# Reading a minibinder interface on dUTP diphosphatase

The most distinctive residue at this site is a phenylalanine on a loop of the target, a dUTP diphosphatase from Eubacteriales. Beside it lies a mostly polar stretch where a short loop joins two helices. The binder is a 68-residue, three-helix miniprotein. All the structures and outcomes here come from computation, and none has been measured.

Target sequence: MIIDLSYVKKEQEKFLEHLSNVKGYNYQKDSFCVPYWIILALQSELGEILQASSIHKWWSDEKVNKGHLIEECADFLAHLGNVSNILNVDMIFENLEIQTTAPDTTFNKLAYRITTLSGSKNQARNQLINYLVPLFLELLYSLGFNIEQLECAYEHKMKKNYERF

Starting binder: QTELEMLAAEMNQLLYEVGPDDPEVYAEAKRLSDLIEDAENRGDLEEARRIYEEGMALGRKEAARKAQ

Structure prediction before any mutation:
């Protein structure tokens, strides 16, 4: 089975171009490395996913709002699309075998792999394709979602983003 | 994370800190990045290391200039 997330790269490029036109934001696509603001944005969105999942709240009986949770996953995916634009690489996976493990260990692995995007572009491409995106998909599945749900959430989120800007 | 990956990250962090608003520094960082990519694609990791050291020297020079 092919998992094709290359549409995210295209949609993020279009959105950032729209944002540049409307807000005068100068986003340089041809960078010498993955910009630190994207790396920090990925860490921030990972924290938002964790907060929405409530996994770290051993004291809470609070029910998880799954709509909010997958929306935060879509926000993380958007920033993966931003990375893929910088690195000029498509997030396409053939025969990817997604392991479903405890989400808490996957959160820690993701936090580490986000930091590895700071190397050379070749090193960052390897980290994105072979480690970071597969781990994100592992987290997504462990939270009880599938690829189609992620795509729908991303499309919904991008419609809202275009309406706000 | 290997020693070479850590060196690459140090170079990128330093160049990003000193060069984002200086188009000449940014262009030189881009040139070095392209040369690193080429060396890595050839498997010439010794050449990649030399270029990382050149990037570190650029970053240190620019940091010293801005401190004046």

That phenylalanine is target Phe32, which starts out surrounded by binder Asn12, Leu15 and Tyr16 from helix 1 and Tyr26, Ala29, Lys30 and Ser33 from helix 2. The polar stretch runs from target Ser118 to Gln127. Each mutant is built on the best design so far, called the template, and compared with it. All substitutions are in the binder.

## The end of helix 1 and the adjoining loop

The binder bearing Y16L+E37G is predicted to stick to the target worse than the template does. The mutant cannot be placed reliably, so only the old contacts are available. Binder Tyr16 lies against target Phe32, Cys33, Pro35 and Tyr36, while Glu37 on binder helix 2 meets target Asn122 and forms a salt bridge with Arg125. Glycine removes that charge and tends to weaken helices, but its effect cannot be separated from the leucine's.

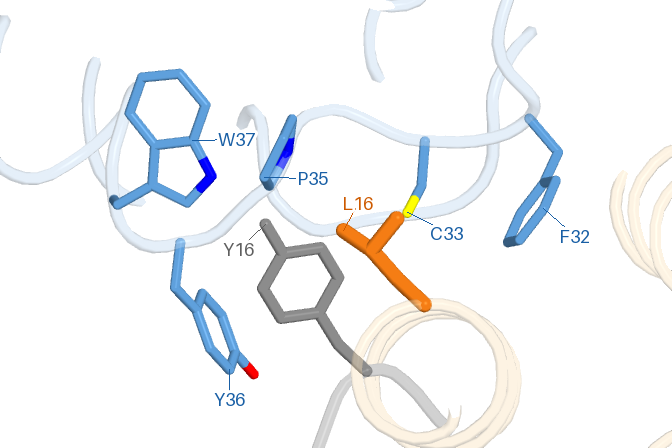
Y16L beside target Phe32, Cys33, Pro35 and Tyr36, with the old side chain gray, the new one orange and target residues blue. Dashes in these pictures mark polar contacts in a single prediction; the description keeps to bonds found in a majority of the models.

After Y16N+D38E, the predicted affinity is higher, and this mutant becomes the template. Binder Asn16 keeps only the contact with target Phe32. Position 38 on helix 2 has no lasting contact with either side chain, and binder Glu40 loses its hydrogen bond to target Gln123. Fewer contacts hardly explain a gain, though a small polar residue may suit the edge of this site better than a bulky ring.

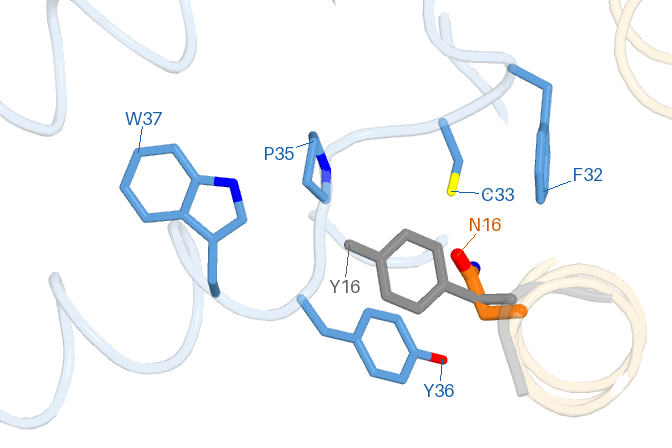
Y16N with target Phe32, Cys33, Pro35 and Tyr36.

Due to N16Y+G19S, the modelled interaction is undermined. The restored tyrosine reaches target Cys33 and Pro35 as well as Phe32, while Ser19, in the binder loop after helix 1, finds no steady partner. The binder also shifts, and its Ala8, Ala9 and Asn12 lose contacts with target Gly119, Ser118 and Cys33, respectively. New contacts from binder Ala9 to target Gly119 and binder Glu37 to target Asn122 apparently do not compensate.

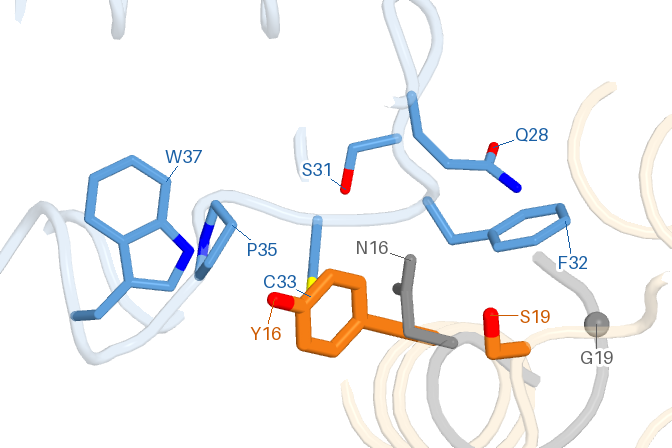
N16Y+G19S near target Ser31, Phe32, Cys33 and Pro35, with the old binder laid onto the new pose.

Once N16Y+D21N is made, the binder is expected to grip the target more loosely than the template does. Binder Tyr16 touches target Phe32, Pro35 and Tyr36, and loop position 21 has no steady contact before or after. Both returns to tyrosine lose ground, which suggests that asparagine is preferred here, although each comes with a second substitution.

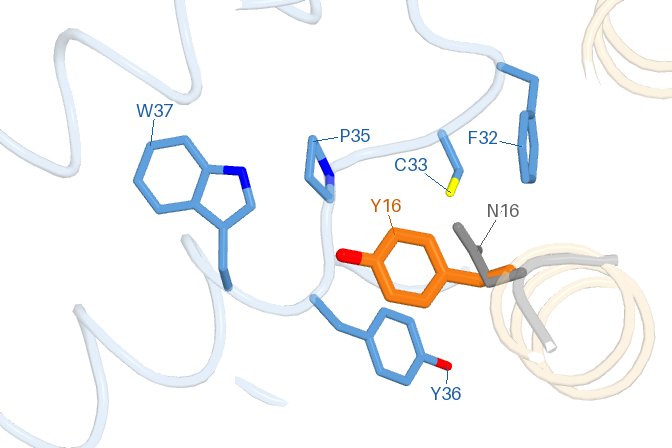
N16Y beside target Phe32, Pro35 and Tyr36.

G19S is now made alone, and the predicted outcome for binding is an improvement, so it joins the template. Binder Ser19 grazes target Phe32, where glycine had no steady contact, and binder Ala8 gains a contact with target Ser120. Serine may help by making the loop less flexible. This also points to the tyrosine as the likely liability in N16Y+G19S.

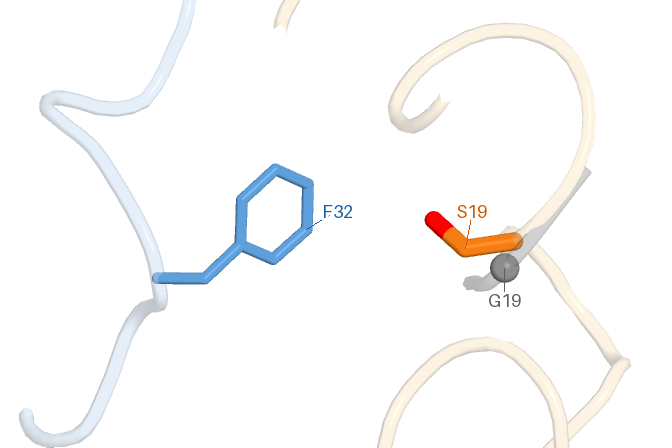
G19S next to target Phe32.

## The start of helix 1 and the polar stretch

The binder bearing Q1N is predicted to hold the target less well than the template. Its N-terminal Gln1 brushes target Tyr112 and Thr116, whereas asparagine, one methylene shorter, makes no steady contact. The hydrogen bond from binder Glu5 to target Gln127 also disappears, so reach at the terminus may help seat this end of helix 1.

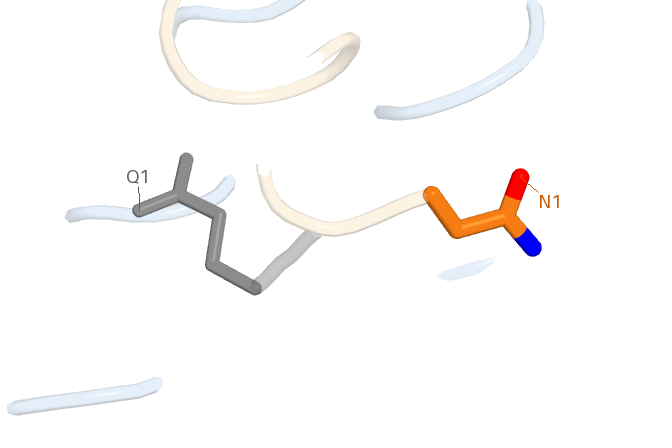
Q1N with the old binder laid onto the new pose and no target residue near enough to draw.

After E5D+N16H, the computed affinity is much lower. Binder Asp5 still rests against target Gln123 but lacks glutamate's hydrogen bond to Gln127, probably because it is too short. Binder His16 contacts target Tyr36 in place of Phe32, and Tyr52 on binder helix 3 loses its hydrogen bond to target Gln123. With both ends of helix 1 altered, neither substitution can take all the blame.

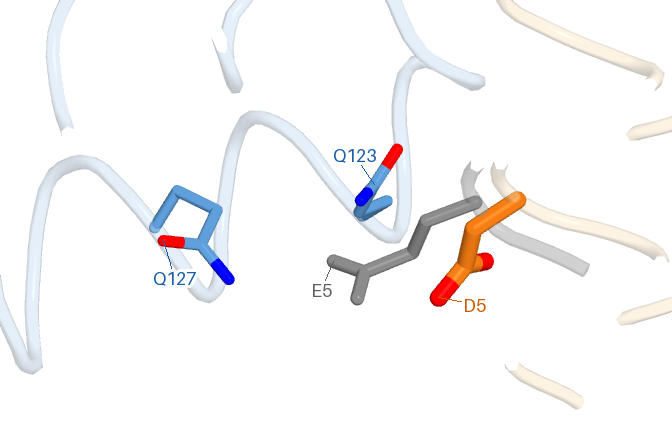
E5D with target Gln123 and Gln127.

With L4M+D21N, the predicted interaction is reinforced, and both substitutions are carried forward. Met4 on binder helix 1 only skims target Gln123, as leucine did, and Asn21 in the binder loop has no steady contact. The contacts do not explain this gain, and either substitution could be responsible.

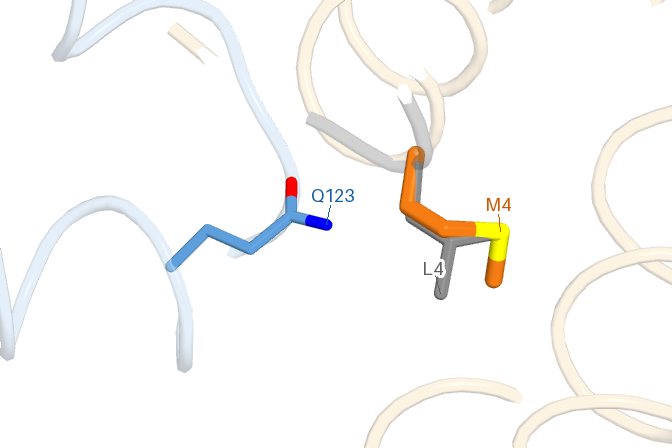
L4M beside target Gln123.

Once A9G+E40F is made, the binder is expected to grip far more loosely than the template. On binder helix 2, Glu40 hydrogen-bonds to target Ser120 and Asn122; phenylalanine cannot do so and merely grazes Ser120. On helix 1, Ala9 sits against target Ser118, while glycine only brushes Ser118 and Gly119.

The binder shifts, its Glu5 trading target Gln127 for Ser120 and its Gln13 picking up target Cys33 and Val34. It also loses the template's hydrogen bond from the Gln1 backbone to target Tyr112. A hydrophobic ring at a polar site and a glycine within a helix are both plausible causes.

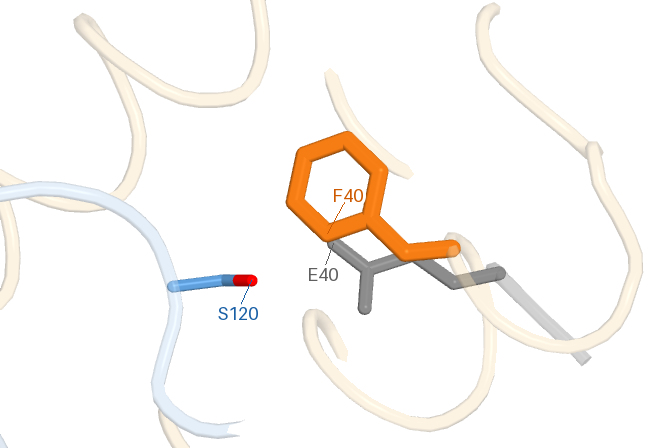
E40F near target Ser120, with the old binder laid onto the new pose.

## Helix 2, the phenylalanine loop and the nearby charges

The next mutant carries Q13S+Y26Q, and the predicted outcome is a decline in binding. Position 13 on binder helix 1 hydrogen-bonds to target Tyr36 through its own backbone, which serine preserves. Binder Tyr26 lies against target Phe32 and hydrogen-bonds to the backbone of target Asp30, and glutamine exchanges these for a faint contact with target Gln28. Binder Glu40 also stops packing against target Asn122. Losing the tyrosine looks like the larger cost, though it is not isolated.

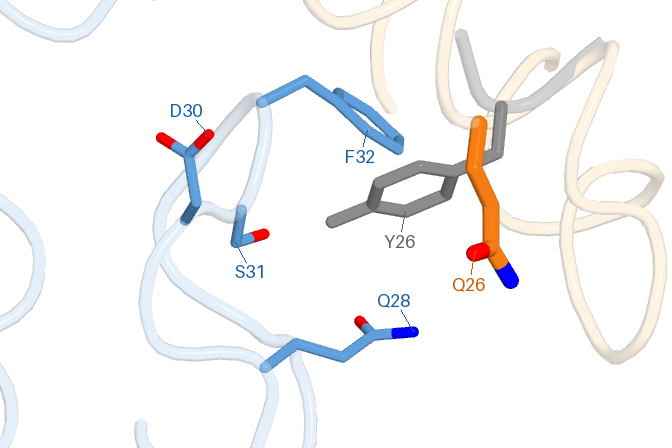
Y26Q among target Gln28, Asp30, Ser31 and Phe32.

The binder bearing S33T is modelled to stick worse than the template. Binder Ser33 both touches target Phe32 and hydrogen-bonds to its backbone. Threonine keeps the contact but loses the bond, despite having a hydroxyl, and binder Asn12 comes away from Phe32. The extra methyl group probably crowds a tight spot or turns the hydroxyl aside.

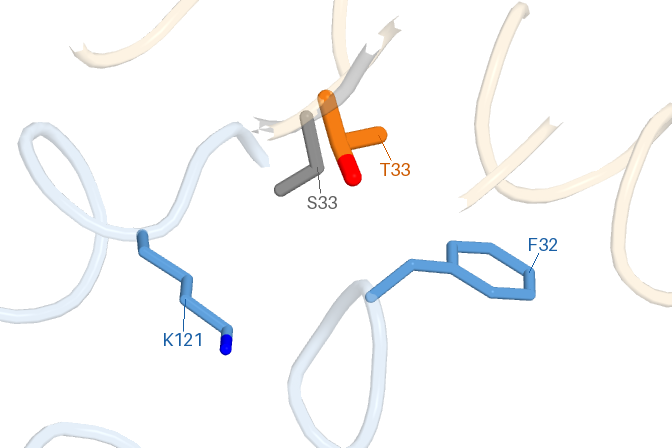
S33T with target Phe32 and Lys121.

After Y26H+I36M, the predicted affinity is far lower. Binder His26 contacts target Asp30 and Phe32 but lacks tyrosine's bond to the Asp30 backbone, perhaps for want of reach. Farther along binder helix 2, Met36 gives up isoleucine's light touch on target Ser120. The pose shifts, breaking the bonds from binder Gln1 and Glu5 to target Tyr112 and Gln127. Changes on one helix can evidently unsettle the other.

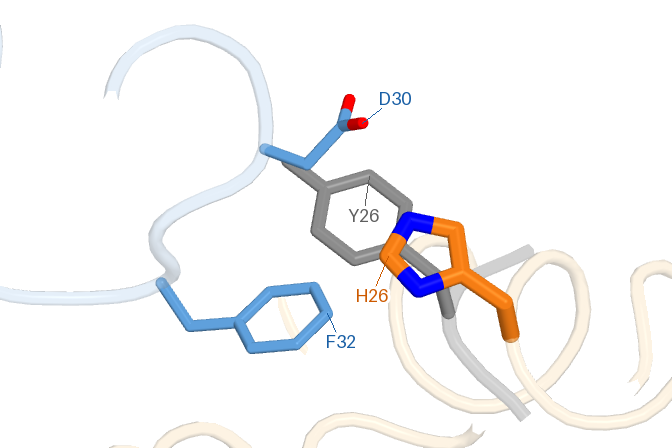
Y26H beside target Asp30 and Phe32, with the old binder laid onto the new pose.

Due to S19N+E37D, the computed interaction is severely undermined, and no dependable bound structure emerges. In the template, binder Ser19 grazes target Phe32 and binder Glu37 pairs with target Arg125. Aspartate keeps the charge but may be too short for that salt bridge. A larger residue in the binder loop could contribute too.

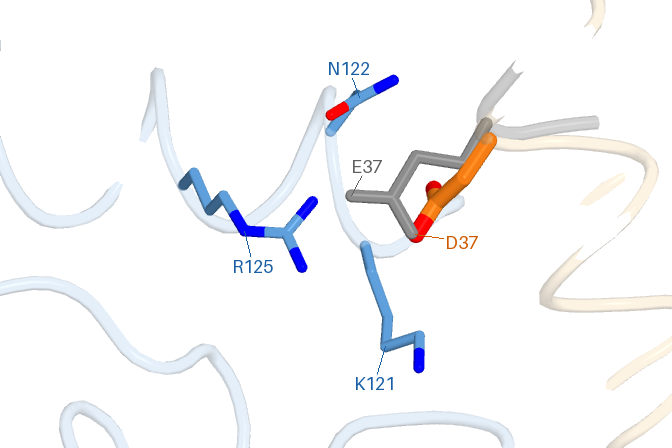
E37D with target Lys121, Asn122 and Arg125.

Once M4Y+K30F is made, the predicted grip is much looser than the template's. Binder Lys30 runs along target Asp30, Ser31 and Phe32 and forms a salt bridge with that aspartate. Phenylalanine keeps the packing and removes a possible repulsion from target Lys121, but sacrifices the bridge. Binder Tyr4 loses methionine's slight contact with target Gln123, and helix 1 and the N-terminus lose contacts with target Tyr112, Ser120 and Gln127. The salt bridge may outweigh the repulsion, although Tyr4 could also account for the drop.

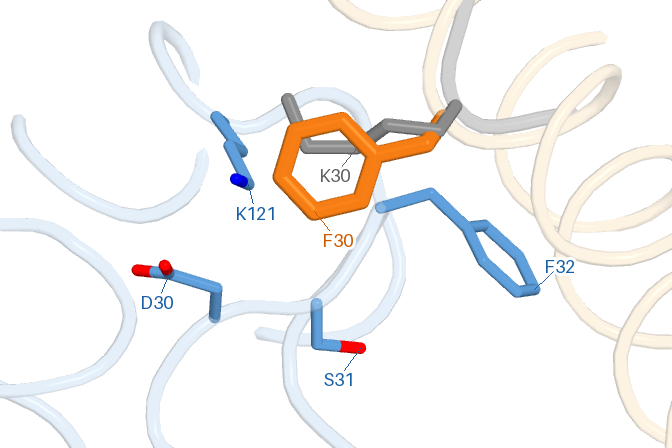
K30F among target Asp30, Ser31, Phe32 and Lys121.

The binder next receives Y26F+A29N, and the predicted outcome is a steep decline. Its placement is too uncertain to read new contacts. Phenylalanine lacks the hydroxyl with which binder Tyr26 can bond to the target Asp30 backbone, and asparagine puts a larger, polar group where binder Ala29 meets target Phe32. Either could spoil the fit around the ring.

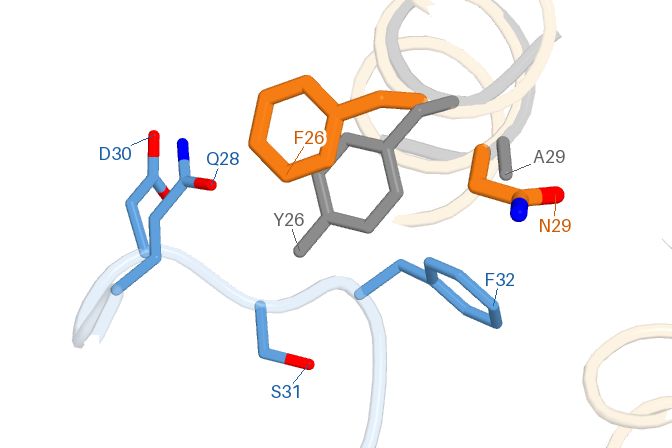
Y26F+A29N near target Gln28, Asp30, Ser31 and Phe32, with the mutant laid onto the earlier design's pose.

The binder bearing K30Y+E37D is predicted to stick far worse than the template, again without a trustworthy bound arrangement. Tyrosine removes the charge that pairs with target Asp30, and aspartate shortens the side chain that pairs with target Arg125. Every mutant that replaces binder Glu37 lacks a reliable pose, which is suggestive, but none changes that residue alone.

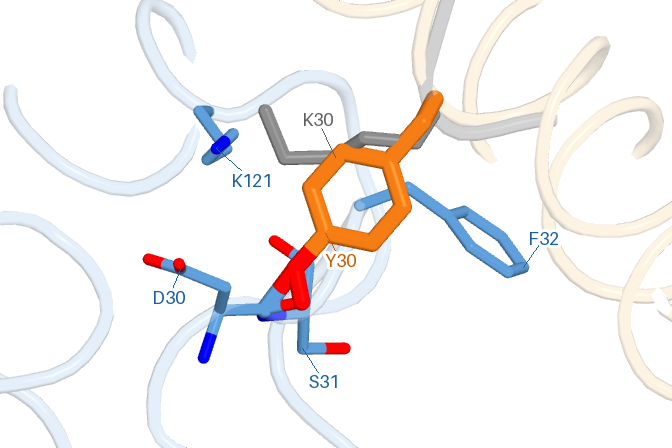
K30Y with target Asp30, Ser31, Phe32 and Lys121.

## The interface as a whole

The best design carries L4M+Y16N+G19S+D21N+D38E. It is predicted to bind far better than the starting binder, and its interface is modelled with confidence. Of its substitutions, only G19S is shown to improve the prediction on its own.

Final binder: QTEMEMLAAEMNQLLNEVSPNDPEVYAEAKRLSDLIEEAENRGDLEEARRIYEEGMALGRKEAARKAQ

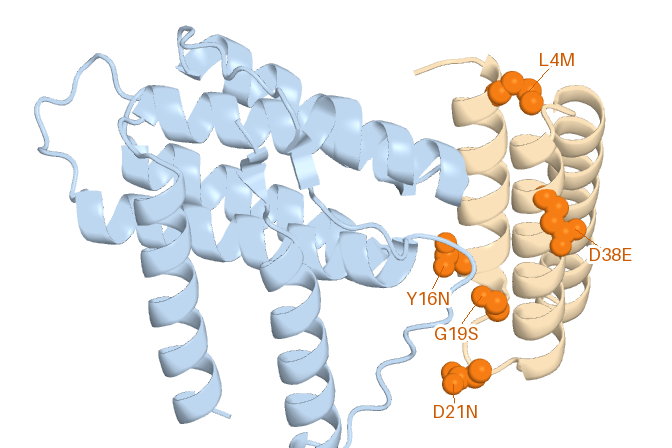
The final complex, with the target pale blue, the binder pale orange and side chains that differ from the start as orange spheres.

The predictions favor a close-fitting cradle for target Phe32, made of binder Asn12, Leu15, Asn16, Tyr26, Ala29, Lys30 and Ser33. The clearest preference is for serine at 33, which bonds to the target backbone where threonine does not. Paired substitutions also suggest keeping tyrosine's ring and hydroxyl at 26, a small alanine at 29 and asparagine rather than an aromatic residue at 16. In the adjoining loop, serine is favored over glycine at 19.

Around that cradle, the predictions favor polar side chains with enough reach: binder Lys30 for target Asp30, binder Glu37 for target Arg125, binder Glu40 for target Ser120 and Asn122, binder Glu5 for target Gln127, and glutamine at the N-terminus. They argue against shortening these side chains, exchanging their charges for aromatic rings or putting glycine into the contacting helices, with the caution that most of this evidence comes from double mutants.